# Antibody Fv variants against a Pasteurellaceae 8-oxo-dGTP diphosphatase

Target, 8-oxo-dGTP diphosphatase from Pasteurellaceae: MDKKIIQVAAGIIRNEFGQIYLTQRLEGQDFAQSLEFPGGKVDAGETPEQALKRELEEEIGIVALNAELYERFQFEYPTKIISFFFYLVNEWIGEPFGREGQEGFWVEQHALDAGQFPPANAKLIHRLLNETHNFI

Starting Fv, numbered sequentially along each chain: VH: EVQLVQSGAEVKKPGSSVKVSCKASGGIFSHSIISWVRQAPGQGLEWMGGILIIYDRTNYAQKFQGRVTITADESTSTAYMELSSLRSEDTAVYYCARLGGGGRSPGTISWGQGTLVTVSS VL: NFMLTQPHSVSESPGKTVTISCTRSSGNISDFPVYWYQQRPGSAPTTVIYRDKYRPSGVPDRFSGSIDSSSNSASLTISGLKTEDEADYYCQSPGNDIIYRVFGGGTKLTVL

Predicted structure:
Amino acid sequence: MDKKIIQVAAGIIRNEFGQIYLTQRLEGQDFAQSLEFPGGKVDAGETPEQALKRELEEEIGIVALNAELYERFQFEYPTKIISFFFYLVNEWIGEPFGREGQEGFWVEQHALDAGQFPPANAKLIHRLLNETHNFI
Amino acid sequence: EVQLVQSGAEVKKPGSSVKVSCKASGGIFSHSIISWVRQAPGQGLEWMGGILIIYDRTNYAQKFQGRVTITADESTSTAYMELSSLRSEDTAVYYCARLGGGGRSPGTISWGQGTLVTVSS
Amino acid sequence: NFMLTQPHSVSESPGKTVTISCTRSSGNISDFPVYWYQQRPGSAPTTVIYRDKYRPSGVPDRFSGSIDSSSNSASLTISGLKTEDEADYYCQSPGNDIIYRVFGGGTKLTVL
């Protein structure tokens, strides 16, 4: 196992209507225009939860009040392995918007489509679709 | 339901200061932004500033920078707005407004009843 | 820094529909939430629309909100207009700092 492992924290931001806030990648990456969960790289000296809270305010202008670990997994790319930490965020201050020029969307959880996300997210999307939680 | 109750009307002389209180009930007080908004007679709503309570973080409109101070007391669930060096054009109704956290609760804005501050010589 | 521009006044007859516009001067209006407030004479504002199109509990469904990205504007629409709807209406949206808020100039609705 010679590849560098990079930690990434991302948020599943779910509102009172059972919708999840997603952003769209607009840069020249393999999955340009794919939907993404907001988040980013964990910096030296921070925990994944600290990185998540920092990234959410930087990228989408919200102050997360909670972060519950929802899913943790690794995905292997040609030159690196990314260790993902996905947190459920269901309380925050502010309103999400794309502070860095990305577009943001509220999508119904039951309407998520794994084909609209990078391949690394497939298991996560299927887990979200298969939740039996009643949205009240 | 979040309710905001403000302190009573005040009559002030030019050059003095006024401190208006805004007591919140319902919801989690620290999980909110309290904005202060004033309305001069016959005029529209003018944002003065606000506080993100959980981090004691403030932002003030440029027009009021240096004259306005916004604070919050979590133990009493009360926000305050103090305006100094009062002059006649500061005569207005002063409102507090609360934006609660988003998520499992609606992210709506609730308004206080308003506090009339009259500045006269 | 941005402004929200509303018409100064609008009027319409009872039972009809009125639309009040709110145009954002810079930045994409669809990237920030829009709130609408109703203020009757002598009263505090009350929220009639939050986050572009949602109604708080107790607000009639004849109040609706929408966003038009092509004109960079939001709209408040009131159908089945009633005399009690006569009020001032304000739009409001945040800036990049979540504490910072900008209000539109307000629109006086007259129901004739």

All structures and binding effects here are computed, and confirming them would take experiments.

## 1. Light D31E

Light D31, in CDR-L1, only grazes target F97. With glutamate in its place, the candidate ranks about the same, and the starting Fv remains the working design. The longer acid reaches target R99 and light P33 meets target F97, but light Y54 leaves target F17. These changes may cancel out.

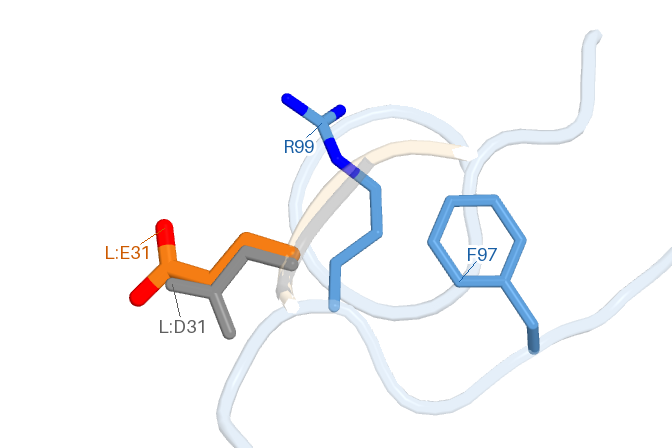
Light D31E near target F97 and R99, with the old binder overlaid on the new pose, the old side chain gray, the new one orange and target residues blue. In every panel, a dashed line is a polar contact in that particular model; only those that persist from model to model count as bonds in the text.

## 2. Heavy R57H

Histidine replaces heavy R57, a CDR-H2 residue that forms a salt bridge with target E57. Predicted binding is far weaker, and the edit is dropped. The complex cannot be modelled reliably. Histidine, shorter and mostly uncharged, probably cannot sustain the bridge.

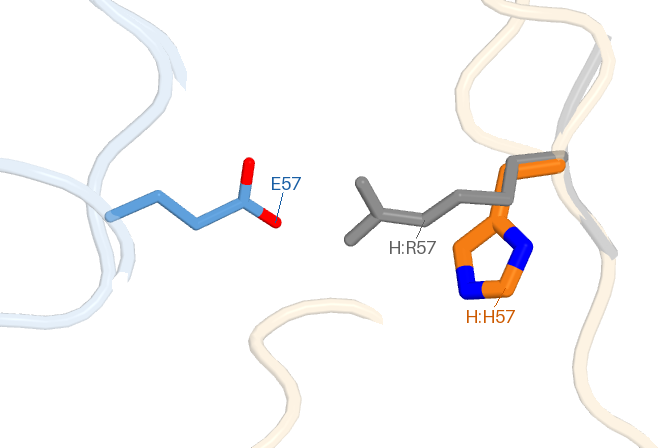
Heavy R57H beside target E57, with the variant overlaid on the earlier pose.

## 3. Light I98M

Light I98 in CDR-L3, which rests against target I93 and G94, becomes methionine. This candidate ranks better and becomes the working design. Light M98 lies against a different patch, target E57, G61, I62 and V63, while light N96 gains a hydrogen bond to the backbone of target R99. A long, flexible side chain seems to reach a surface that branched isoleucine misses.

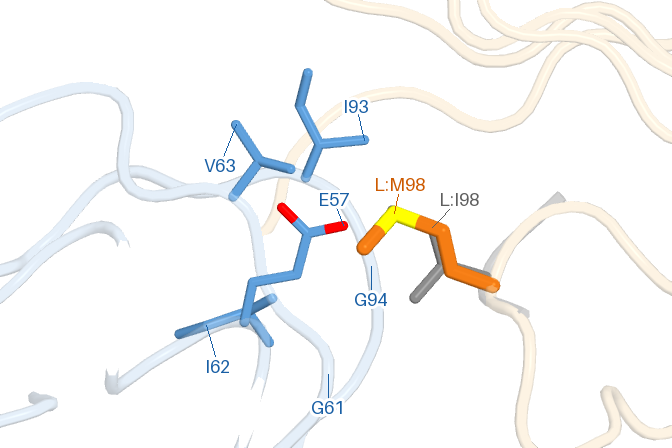
Light I98M among target E57, G61, I62, V63, I93 and G94.

## 4. Light D31R and light P94Q

Light D31 brushes target F97, and light P94 in CDR-L3 has no consistent target contact. With arginine and glutamine at these positions, predicted affinity increases, so both edits are kept.

Light R31 hydrogen-bonds to the backbone of target G98, light Q94 skims target E95 and F97, and light Y54 gains a hydrogen bond to target Q19. Arginine's reach and hydrogen-bond donors plausibly suit an exposed loop backbone, but neither edit is tested alone, so the gain belongs to the pair.

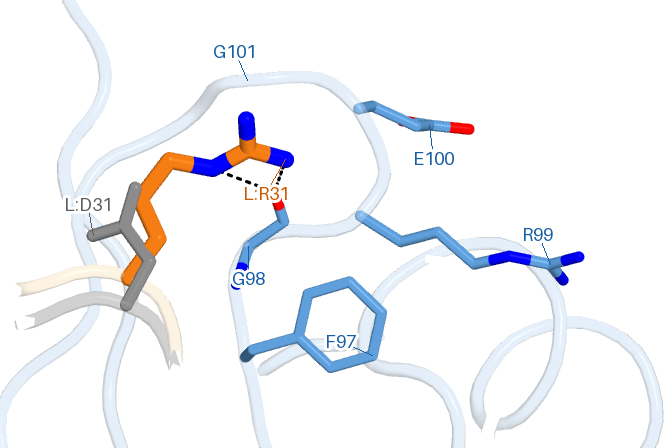
Light D31R beside the target loop from F97 to G101.

## 5. Heavy G103I

Isoleucine replaces heavy G103, a CDR-H3 residue in marginal contact with target N15, E16, N90 and W92. The candidate scores below the working design and is set aside.

Heavy I103 only grazes target E91. Heavy R104 gains contact with target E16 but loses its backbone hydrogen bond to target N90. Heavy P106 leaves target E16, and light Y54 loses its bond to target Q19. A side chain branched next to the backbone may restrict a loop shape that glycine allows.

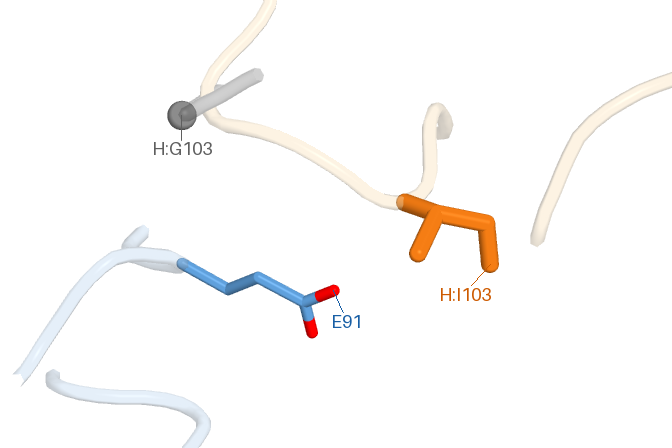
Heavy G103I near target E91, with the old binder overlaid on the new pose.

## 6. Heavy G103M

The same glycine, loosely touching target N15, E16, N90 and W92, now becomes methionine. Predicted binding is essentially unchanged, and the working design keeps glycine.

Heavy M103 brushes target W92, I93 and E95. The contacts lost with isoleucine are lost here too, so those losses alone cannot explain isoleucine's result. Unbranched methionine may simply be easier for the loop to accommodate.

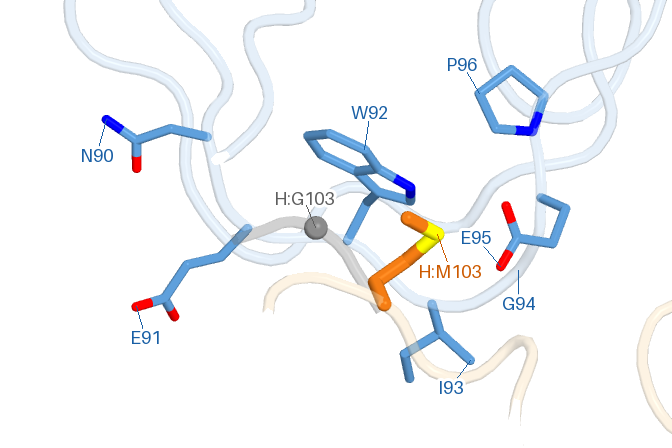
Heavy G103M along the target stretch from N90 to P96.

## 7. Heavy R104E and light M98P

Heavy R104 in CDR-H3 lies against target N90, shares a backbone hydrogen bond with it and forms a salt bridge with target E91. Light M98, as modelled in this comparison, touches target V63 and I93. Changing them to glutamate and proline is predicted to destabilize the complex severely, and neither edit is kept.

No dependable bound structure emerges. Glutamate could repel target E91, while proline shortens the side chain and constrains CDR-L3. Either or both could be responsible.

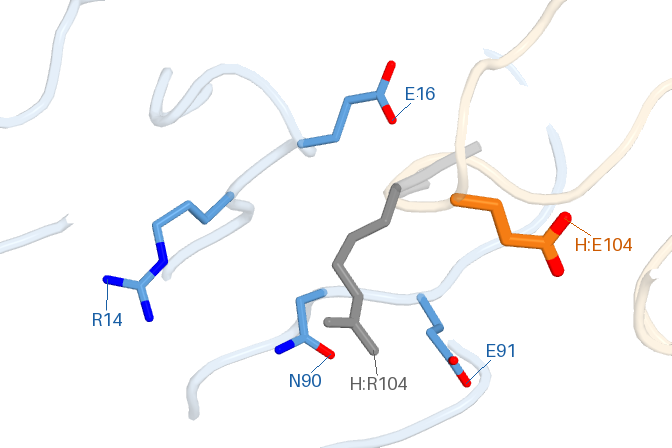
Heavy R104E with target R14, E16, N90 and E91.

## 8. Light P33A

Light P33 in CDR-L1 sits against target E95. The alanine candidate scores above the working design and takes its place. Light A33 keeps that contact, light Q94 settles against target F97, and heavy P106 parts from target E16. Removing the proline ring may let the light-chain loops fit more closely, though the contact at the edited position does not itself explain the gain.

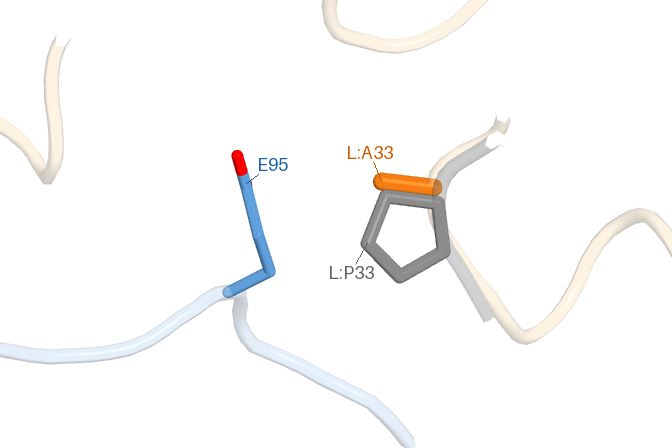
Light P33A next to target E95.

## 9. Heavy I33F and heavy R57Y

Aromatic residues replace both heavy I33, which contacts target I93 from CDR-H1, and heavy R57, the salt-bridge partner of target E57. The candidate ranks far worse and is discarded.

Its placement on the target is too uncertain to assign contacts. Losing the positive charge is a likely contributor, in line with heavy R57H, but phenylalanine may also crowd target I93.

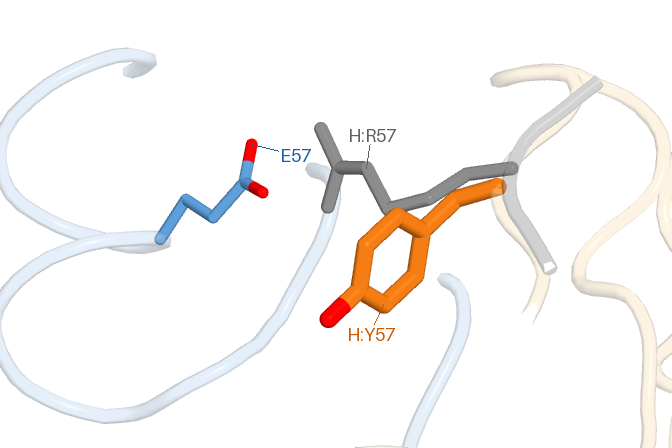
Heavy R57Y beside target E57, with the variant overlaid on the earlier pose.

## 10. Light R51Y and light G95F

Light R51 in CDR-L2 forms salt bridges with target E16 and E95, while light G95 in CDR-L3 just reaches target F97. With tyrosine and phenylalanine there, predicted affinity stays about level, and the working design is unchanged.

Light Y51 contacts target E95, P96 and W106, hydrogen-bonding to target W106 and the backbone of target P96. Light F95 finds no lasting partner, and heavy L99 gains contact with target E95. The tyrosine's interactions may offset the lost salt bridges, although the paired edit leaves that uncertain.

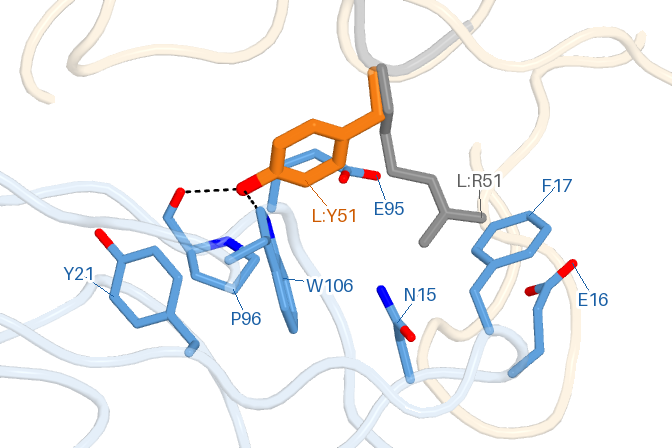
Light R51Y surrounded by target residues including E16, E95, P96 and W106.

## 11. Heavy I33L

Heavy I33, resting on target I93, changes to its isomer leucine. Predicted binding is much weaker, so isoleucine stays.

Heavy L33 makes only faint contact with target I93. Light M98 shifts toward that residue and away from target E57 and G61, and light Q94 loses its hold on target F97. Light Y50 gains a hydrogen bond to target E16, evidently too little to compensate. Since size and hydrophobicity hardly change, side-chain shape appears to matter here.

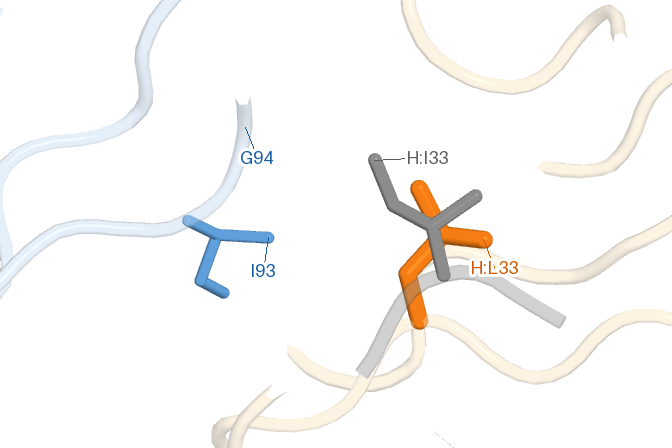
Heavy I33L near target I93 and G94.

## 12. Heavy Y55V and light S30R

Heavy Y55 in CDR-H2 lies against target V63, and light S30 in CDR-L1 grazes target E103. When they become valine and arginine, predicted affinity decreases sharply. Both edits are dropped.

Light R30 forms a salt bridge with target E103, but heavy V55 has no consistent target contact. Light M98 and Q94 change contacts as they do with heavy I33L. Losing the aromatic ring probably costs more than the new bridge returns, though the edits are not tested separately.

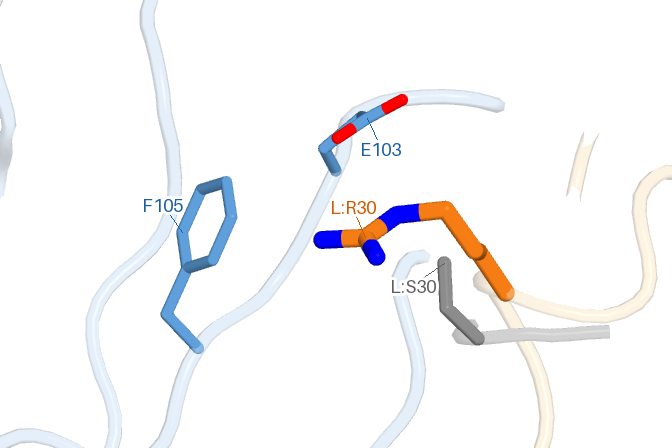
Light S30R with target E103 and F105.

## 13. Light M98V

Valine replaces light M98, which spans target E57, G61, I62 and V63. The candidate scores far below the working design, and methionine is retained.

Light V98 touches only target V63 and I93. Heavy L52 and I54 lose contact with target I93, and light R31 loses its bond to target G98. Like the original isoleucine, this branched residue seems too short for the patch that methionine covers.

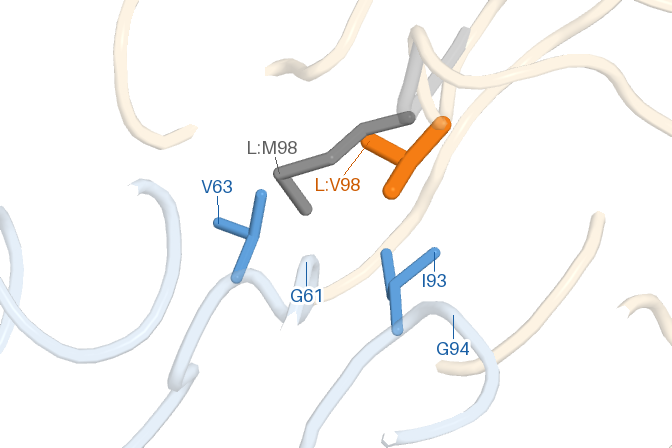
Light M98V near target G61, V63, I93 and G94, with the old binder overlaid on the new pose.

## 14. Heavy G101P

Heavy G101 in CDR-H3 has no persistent contact with the target. Proline here is predicted to stabilize the complex and enters the working design.

Heavy P101 makes glancing contact with target L65, E91 and W92, and the framework residue light Y50 gains a hydrogen bond to target E16. With so little direct contact, the benefit may come from holding the loop in its bound shape.

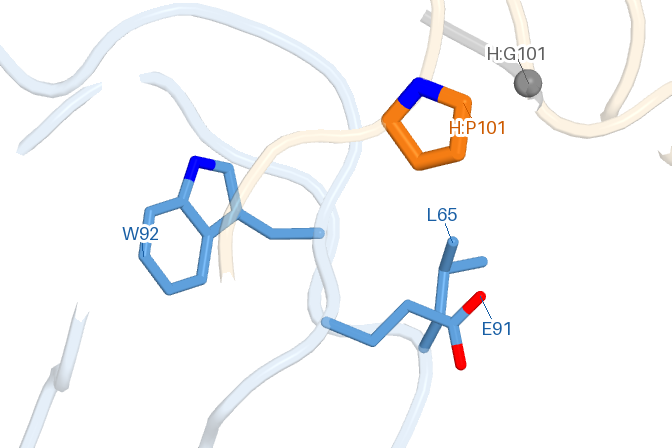
Heavy G101P near target L65, E91 and W92, with the old binder overlaid on the new pose.

## 15. Heavy G103W

In the current working design, heavy G103 shares a backbone hydrogen bond with target E16. The tryptophan candidate ranks far worse and is not carried forward.

Heavy W103 presses against target E16 and N90 without that bond. Heavy R104 loses both packing and a hydrogen bond with target N90, and heavy L99 leaves target G94. The large, rigid ring probably displaces its neighbours, whereas flexible methionine is tolerated in an earlier background.

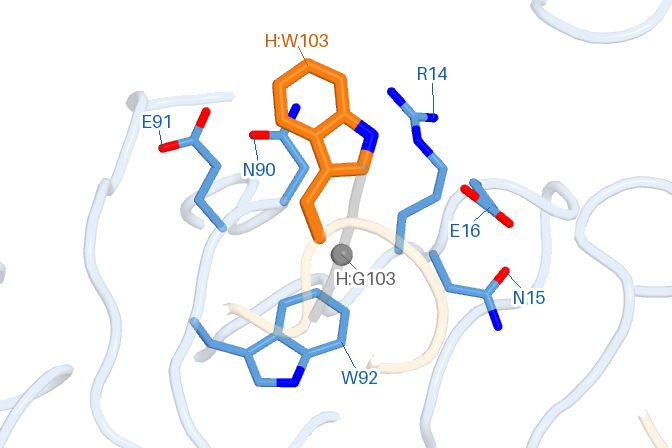
Heavy W103, from the G103W edit, among target R14, N15, E16, N90, E91 and W92.

## The final design

Candidate 14 is the best overall and ranks far better than the start. It carries heavy G101P and light D31R, P33A, P94Q and I98M, and its interface is predicted with confidence.

Final Fv: VH: EVQLVQSGAEVKKPGSSVKVSCKASGGIFSHSIISWVRQAPGQGLEWMGGILIIYDRTNYAQKFQGRVTITADESTSTAYMELSSLRSEDTAVYYCARLGPGGRSPGTISWGQGTLVTVSS VL: NFMLTQPHSVSESPGKTVTISCTRSSGNISRFAVYWYQQRPGSAPTTVIYRDKYRPSGVPDRFSGSIDSSSNSASLTISGLKTEDEADYYCQSQGNDMIYRVFGGGTKLTVL

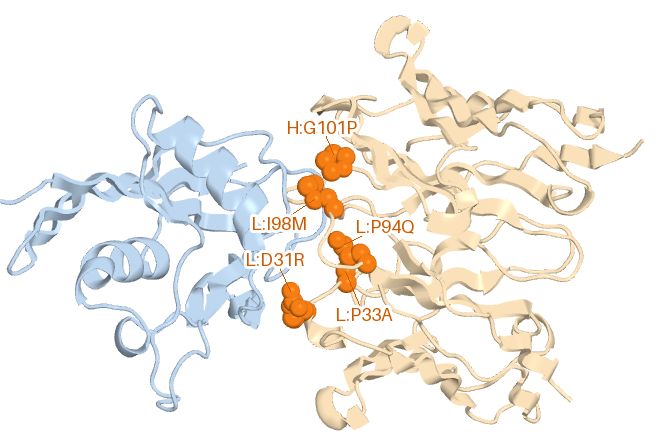
The final complex, with the target pale blue, the binder pale orange and side chains that differ from the start as orange spheres.

## What this target wants from a binder

The predictions favor closely fitted hydrophobic contacts around target V63 and I93. Heavy I33, L52 and I54 meet target I93, heavy Y55 covers target V63, and a long, unbranched methionine at light 98 extends to target E57, G61 and I62. Beside this patch, arginine at heavy 57 is favored as the partner of target E57.

In the modelled complex, CDR-H3 relies heavily on its backbone: heavy G102, G103 and R104 hydrogen-bond to target W92, E16 and N90, respectively, and heavy R104 also pairs with target E91. Proline is favored at heavy 101, and nothing tried improves on glycine at heavy 103.

Along the target loop from E95 to R99, the predictions favor a small alanine at light 33 and the combination of light R31 and Q94, with light F32 against target F97. Light R51 pairs with target E16, though its charge appears replaceable.

The predictions argue against leucine at heavy 33, short branched residues at light 98, isoleucine or tryptophan at heavy 103, and removing the charge at heavy 57. Shrinking heavy Y55 and reversing the charge of heavy R104 also look risky, though that evidence comes only from paired edits.